Interviewer: What surface does this minibinder cover?

Designer: A patch of helices and loops on a response regulatory domain-containing protein from Pandoraea, where leucines, isoleucines and tyrosines lie beside threonines and lysines. Every structure and outcome here is a computed prediction, with no binding measurement behind it.

Interviewer: The target sequence is: MKSCLSPKYQVYLVEDSALIRERLLTRLAALPLVHVIGFATSVREAIEGIDGHKPDAVILDLKLTDGTGLTVLKHLKEHLPGVLVIVLTNYAVPYIQDICMKGGAAFFLDKTAELGRLLEIVQTLSTQQKQ

The 67-residue starting binder is: MSAEERIALLRELAERIRSSPGLSREKKRAGMDFFEDLAREAERDESVREEAEAILREALAYWRRSQ

The two are predicted to dock like this:
């Protein structure tokens, strides 16, 4: 439930590493049209938070404290198909990329090599939304 | 599938990934870590078991075809 008075692109972050999560939050906060509306470290927390916030996009890690992000991805495809999913993971392996893309991910990014690409994507999406 | 069948699936999947000529050692480990995590999720959480097991079966089929 995002406010019509906020032109900012609403992002939800799913990442169980505190260090990586803080780094992502810092970099995303530097994007003027982006607001990170929440984060989760687990599958259960993510599903509950995303259902409640209905963000424009989710940045999704596949390794979570209580399972894999594939469960989150499936939930979003089935229940919130308008939410754009960006997978950001250390598991950038061809078969895993294929199942994520078939599962509804719009982008699949290597967490160690493509943080800059992630920020470019989110910035582009945020500027497209304001029109 | 039974727990015994899941263990056997993972064992064969590991052998096929290890034998794959097209993956670095690092990518082989990352792939196995993911499938092992998925199998643990299937064992611990009935609500996701069917989907997790379907993904594991498809992964094995993928790796069988790539050899």
């Amino acid at each position: 439930m995002k406010s019509c008075l906020s032109p900012k692109y609403q992002v939800y972050l799913v990442e169980d590493s505190a260090l990586i999560r803080e780094r992502l939050l810092t970099r995303l906060a530097a994007l003027p049209l982006v607001h990170v509306i929440g984060f989760a470290t687990s599958v259960r927390e993510a599903i509950e938070g995303i259902d409640g916030h209905k963000p424009d996009a989710v940045i999704l890690d596949l390794k979570l404290t209580d399972g894999t992000g594939l469960t989150v991805l499936k939930h979003l495809k089935e229940h919130l198909p308008g939410v754009l999913v960006i997978v950001l993971t250390n598991y950038a392996v061809p078969y895993i990329q294929d199942i994520c893309m078939k599962g509804g991910a719009a982008f699949f990014l290597d967490k160690t090599a493509e943080l800059g690409r992630l920020l470019e994507i989110v910035q582009t999406l945020s500027t497209q939304q304001k029109q | 599938m039974s727990a015994e069948e899941r263990i056997a699936l993972l064992r064969e999947l590991a052998e096929r990934i290890r034998s794959s000529p097209g993956l670095s050692r690092e990518k082989k480990r990352a792939g196995m870590d993911f499938f092992e995590d998925l199998a643990r999720e299937a064992e611990r959480d009935e609500s996701v078991r069917e989907e997790a097991e379907a993904i594991l079966r498809e992964a094995l089929a993928y790796w069988r075809r790539s050899q």

Each candidate is compared with its parent, the best design so far. Should I worry that the binder mutation D33E wrecks binding?

Designer: No, binding is predicted to improve, so this becomes the parent. On binder helix 2, aspartate only grazes target Y91, while glutamate rests against it, probably thanks to its extra carbon. Binder F34 also gains contact with target I99.

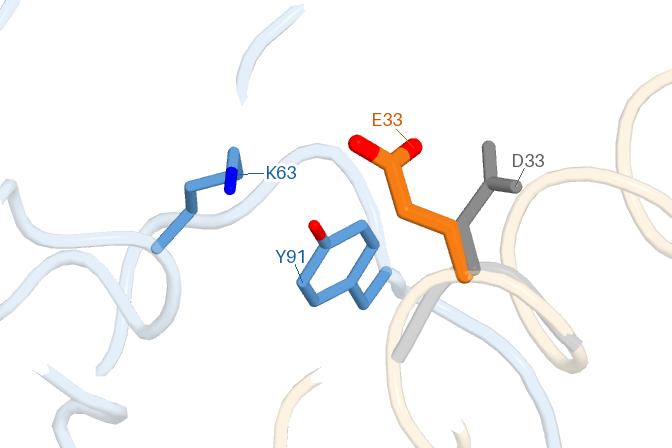
D33E beside target K63 and Y91, with the old side chain gray, the new one orange and target residues blue. Here and below, any dashes link polar atoms that lie close in one sampled model; a bond that most other predictions lack is treated as absent in the text.

Interviewer: Imagine the parent with just A30P and F34Y. How does affinity compare?

Designer: It's predicted to be far lower, with no reliable bound arrangement. Binder A30 touches target Y91, and F34 nestles among target L62, L70, Y91, I96 and I99. Proline may distort helix 2, or the tyrosine hydroxyl may suit that greasy pocket poorly.

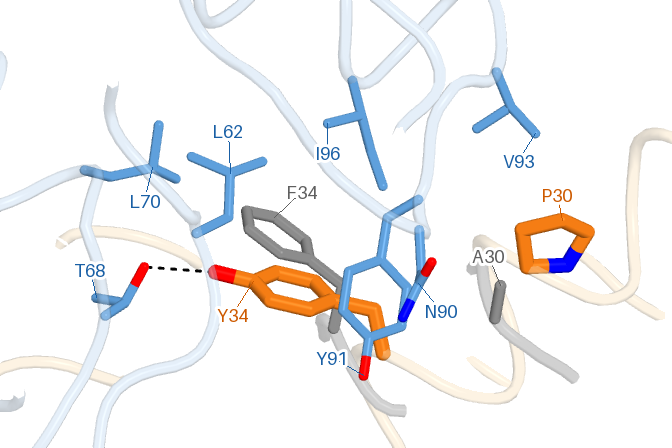
F34Y and A30P near target L62, L70, Y91 and I96.

Interviewer: Does binding get better or worse with K27M and F35V?

Designer: Much worse, the model predicts, and no convincing complex forms. In the parent's helix 2, K27 makes a salt bridge with target D110 and hydrogen-bonds to the target A92 backbone, while F35 lies against target Y95 and I96. Methionine lacks the charge and valine the reach, so either could matter.

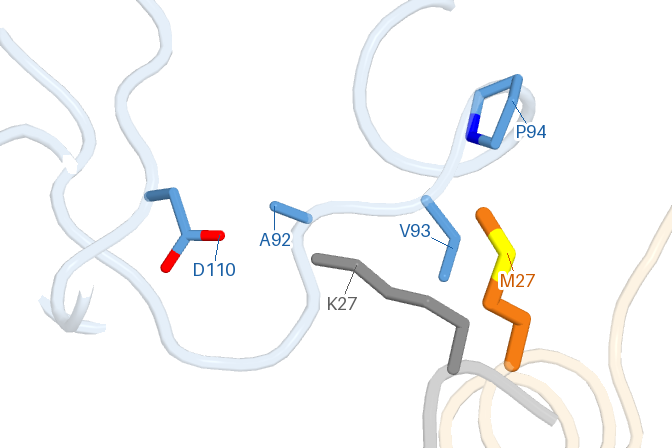
K27M near target A92, V93, P94 and D110.

Interviewer: Are F35L, V48N and E58V cause for concern?

Designer: Yes, predicted binding falls sharply, leaving the binder's placement uncertain. The mutations shrink the side chain against target Y95 and I96, make a loop contact with target T71 polar, and replace a helix 3 glutamate that skims target Y95. Their effects can't be separated here.

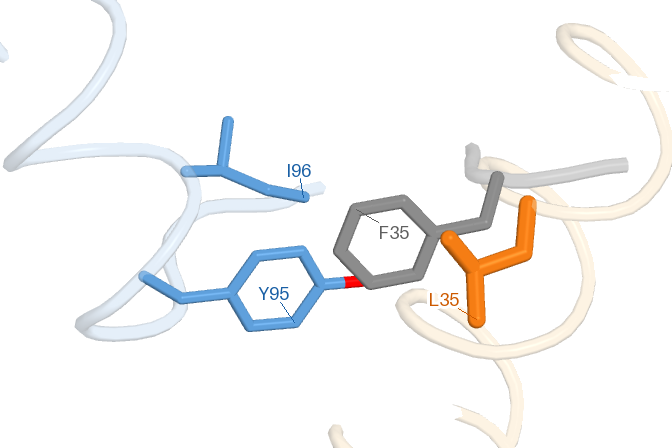
F35L beside target Y95 and I96.

Interviewer: Suppose the only difference is F34K. What happens to affinity?

Designer: It's expected to drop steeply, and the binder finds no dependable position. Phenylalanine fills the hydrophobic pocket around target L62, L70 and I96, where lysine would presumably bury an unpaired charge.

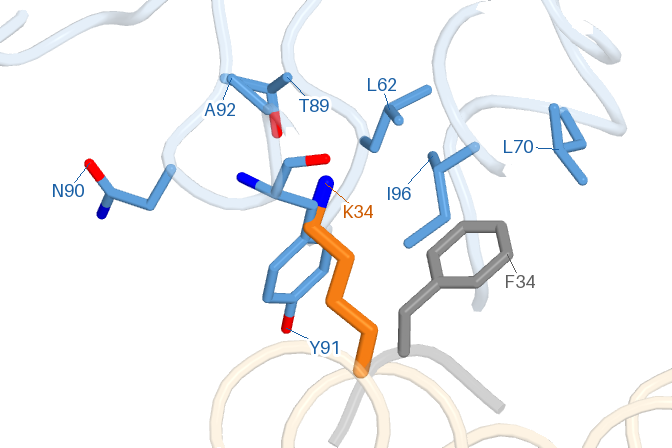
F34K laid onto the parent's pose, near target L62, L70, Y91 and I96.

Interviewer: Which way does binding go with E51L, I55M and E58Y?

Designer: It's predicted to get far worse, with no credible docking. On binder helix 3, leucine can't keep E51's salt bridge to target K74. Binder I55 hydrogen-bonds through its backbone to target Y95, which binder E58 brushes, so their replacements might crowd that ring.

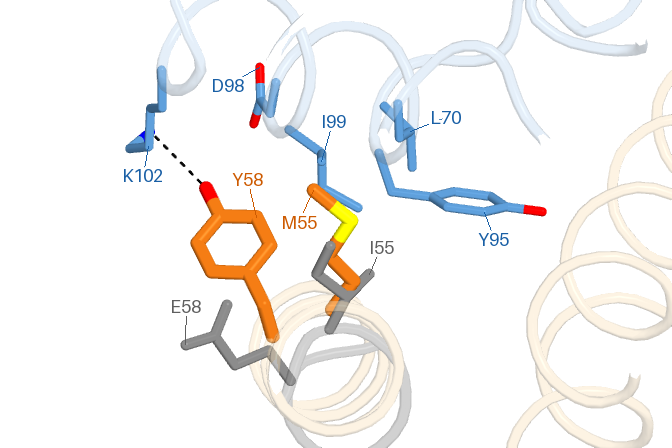
E58Y and I55M near target L70, Y95 and I99.

Interviewer: Could A30V, F34L and F35L ruin binding?

Designer: No, predicted binding is about the same, so the parent stays. Binder V30 still meets target Y91, L34 keeps most of the pocket contacts, and L35 retains target Y95. Elsewhere, new contacts with that tyrosine may offset losses such as the salt bridge to target D110. Leucines seem tolerable in this combination.

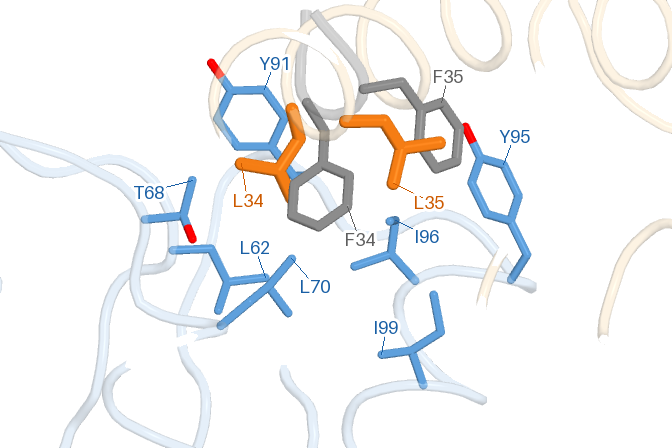
F34L and F35L among target L62, L70, Y91, Y95 and I96.

Interviewer: Picture a candidate with E33L, E41S and R44K. How does it compare?

Designer: Its computed affinity is far lower. Binder E41 hydrogen-bonds to target T68 and T71, and serine appears too short to do so. That's a plausible cause, though binder L33 also loosens against target Y91, and K44 makes no lasting contact.

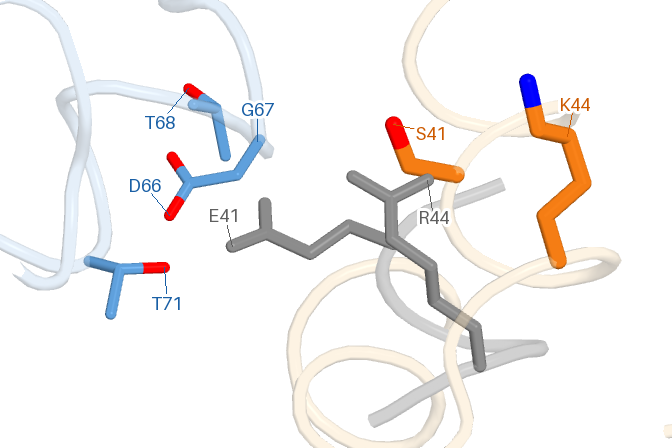
E41S and R44K near target D66, G67, T68 and T71.

Interviewer: Better or worse with D37L, I55A and E58R?

Designer: Neither, by the prediction, and the parent is kept. Binder position 37, on helix 2, trades a salt bridge with target K63 and a hydrogen bond to target Y91 for packing against both. Binder A55 and R58 meet target I99 as binder F34 leaves it. The exchanges seem to balance.

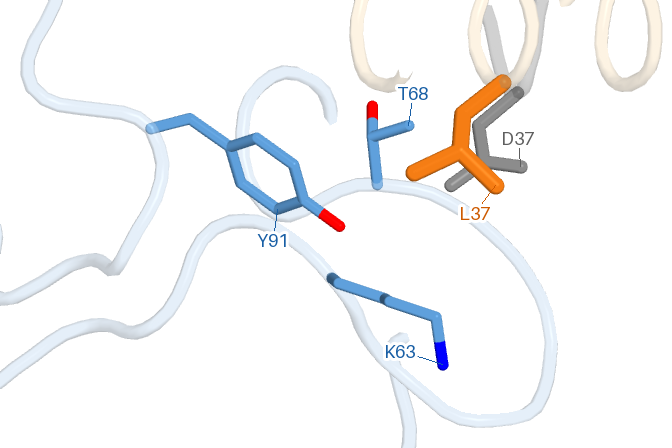
D37L beside target K63, T68 and Y91.

Interviewer: Should I be uneasy about R44Y, V48T and I55L?

Designer: Yes, modelled binding is much weaker. Binder Y44 finds no stable partner, T48 gives up target T71, and L55 leans on target L70 in place of the backbone bond to target Y95. Binder D37 and E41 each lose a hydrogen bond too, suggesting the disturbance spreads.

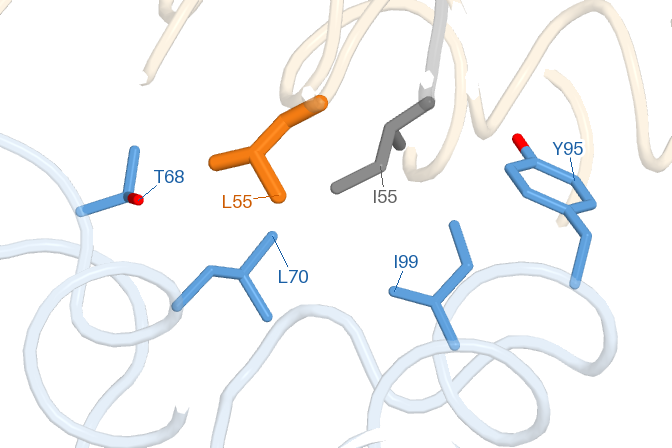
I55L near target L70, Y95 and I99.

Interviewer: If only F34M and E58R differ, where does affinity land?

Designer: Far below the parent's in the prediction, without a trustworthy complex. Binder E58 hardly reaches target Y95, and arginine there is tolerated in another combination. I therefore suspect flexible methionine, which may fill the pocket by target L62 less well than phenylalanine.

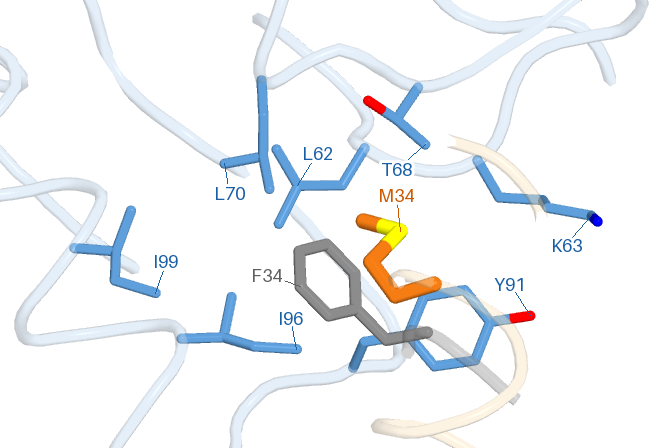
F34M among target L62, L70, Y91 and I96.

Interviewer: Do E33K, F35L and I55V help or hurt?

Designer: They're predicted to hurt badly. Binder K33 loses target Y91, L35 loses target I96, and V55 touches target L70 instead of bonding to target Y95. Lysine might also be repelled by nearby target K63, but no mutation is isolated.

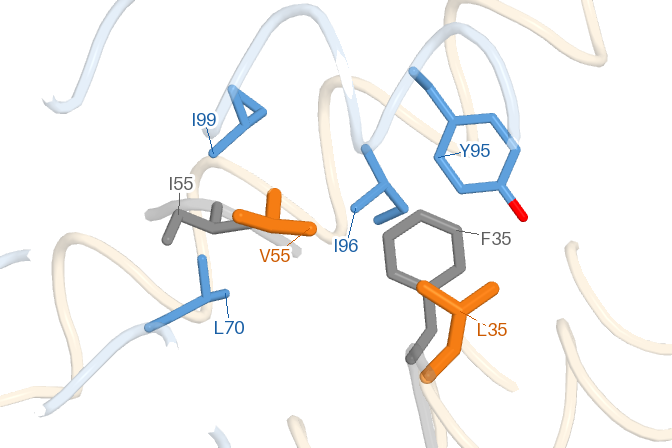
I55V and F35L near target L70, Y95 and I96.

Interviewer: Do K27Q and D37L put binding at risk?

Designer: No, it's predicted to be far stronger, and this becomes the parent. Binder Q27 only brushes target A92, V93 and P94, while binder L37 settles against target K63 and T68, and binder E41 adds packing on that threonine. Both mutations give up salt bridges, which may barely repay the cost of shedding water. Neither earns the credit alone.

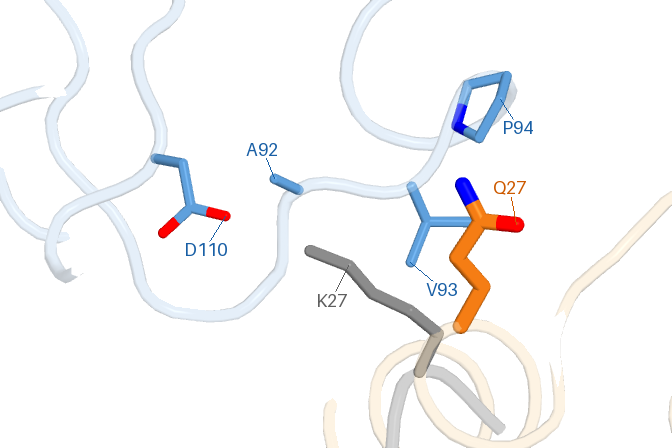
K27Q near target A92, V93, P94 and D110.

Interviewer: Take that parent and add E33V, L38P and A59S. How does affinity compare?

Designer: It's expected to be far lower, with no clear binding mode. Binder E33 and L38 touch the target only lightly, but proline probably disrupts helix 2. Serine also adds polarity where binder A59 meets target Y95.

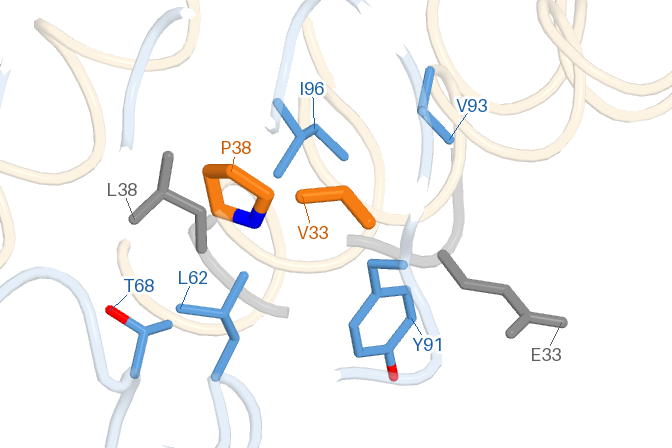
E33V and L38P laid onto the parent's pose, near target T68, Y91 and I96.

Interviewer: Is binding stronger or weaker with F34M, L37Y and R44M?

Designer: Much weaker, as modelled. Binder M34 still occupies the pocket, Y37 keeps only target K63, and position 44 remains unengaged. The binder shifts and its E41 loses the hydrogen bonds to target T68, which may account for the decline.

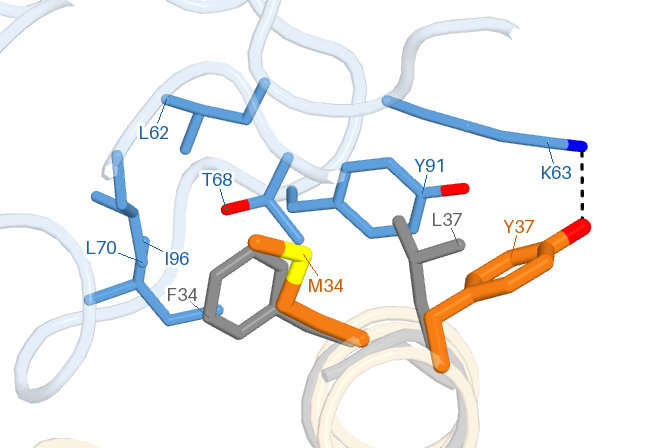
F34M and L37Y near target L62, K63, T68 and Y91.

Interviewer: Should L23V worry me?

Designer: Yes, predicted binding worsens greatly. This binder loop leucine rests on target P94, and valine loses that contact. Both are hydrophobic, so reach is the likely difference.

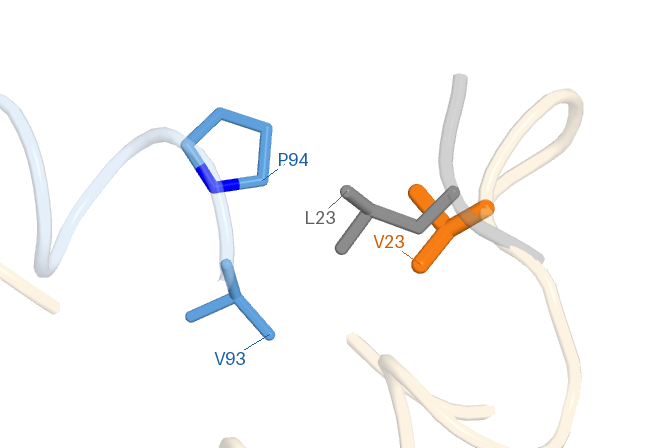
L23V beside target V93 and P94.

Interviewer: Consider a version with E15R, R25E and E51L. What is its affinity like?

Designer: Predicted to be lower than the parent's. Binder positions 15 and 25 have no consistent target contact before or after. Binder L51 still touches target K74 but can't pair with its charge. That may be the cost, although the two charge reversals could contribute.

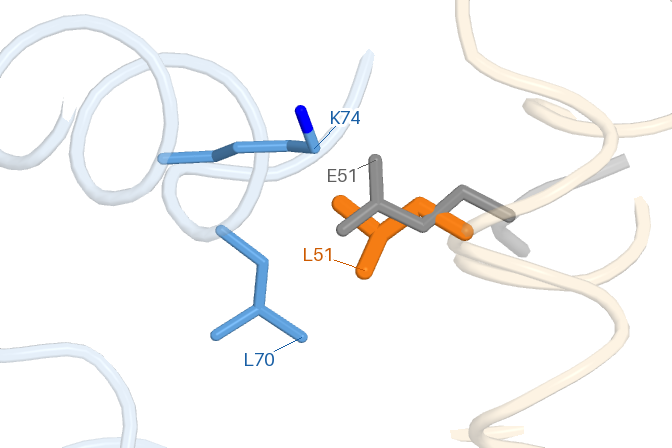
E51L near target L70 and K74.

Interviewer: Does binding improve or worsen with P21K, E58R and Y62H?

Designer: It's predicted to improve, and all three are carried forward. The binder's loop position 21 stays clear of the target, while on helix 3, R58 skims target Y95 and H62 lies against it, much as before. Binder L37 swaps target T68 for Y91. These contacts don't clearly explain the gain.

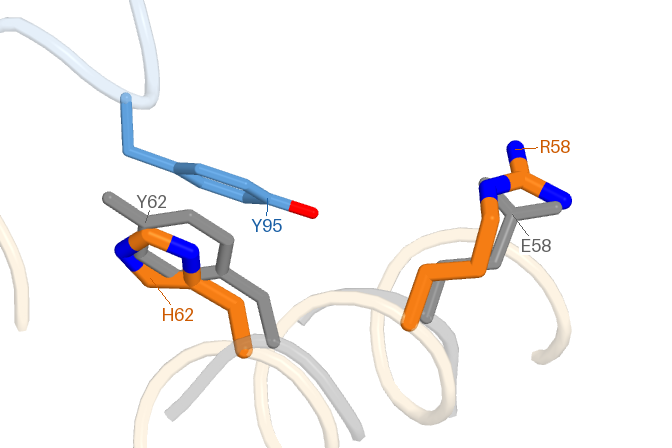
Y62H and E58R beside target Y95.

Interviewer: Which design is best overall?

Designer: That one, combining P21K, K27Q, D33E, D37L, E58R and Y62H. It's predicted to bind far better than the start, with a confidently modelled interface. Its sequence is: MSAEERIALLRELAERIRSSKGLSREQKRAGMEFFELLAREAERDESVREEAEAILRRALAHWRRSQ

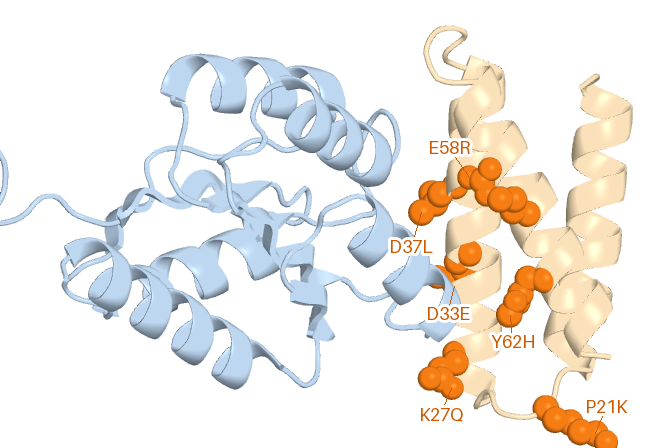
The final complex, with the target pale blue, the binder pale orange and side chains that differ from the start as orange spheres.

Interviewer: So what does this target want from a binder?

Designer: The predictions favor a hydrophobic center, with binder F34 in the pocket of target L62, L70, Y91 and I96, and binder F35 on target Y95. Leucines pass at both positions in one combination. Binder A30, E33 and L37 gather around target Y91, with L37 favored alongside Q27. Binder A59, H62 and W63 cover target Y95, and position 23 needs leucine's reach to target P94.

At the polar edge, they favor two binder glutamates: E41 for hydrogen bonds to target T68 and T71, and E51 for the salt bridge to target K74. They argue directly against lysine at binder position 34 and valine at 23. Less certainly, since those candidates carry several mutations, they discourage methionine or tyrosine at 34, a short side chain at 41, and proline within helix 2.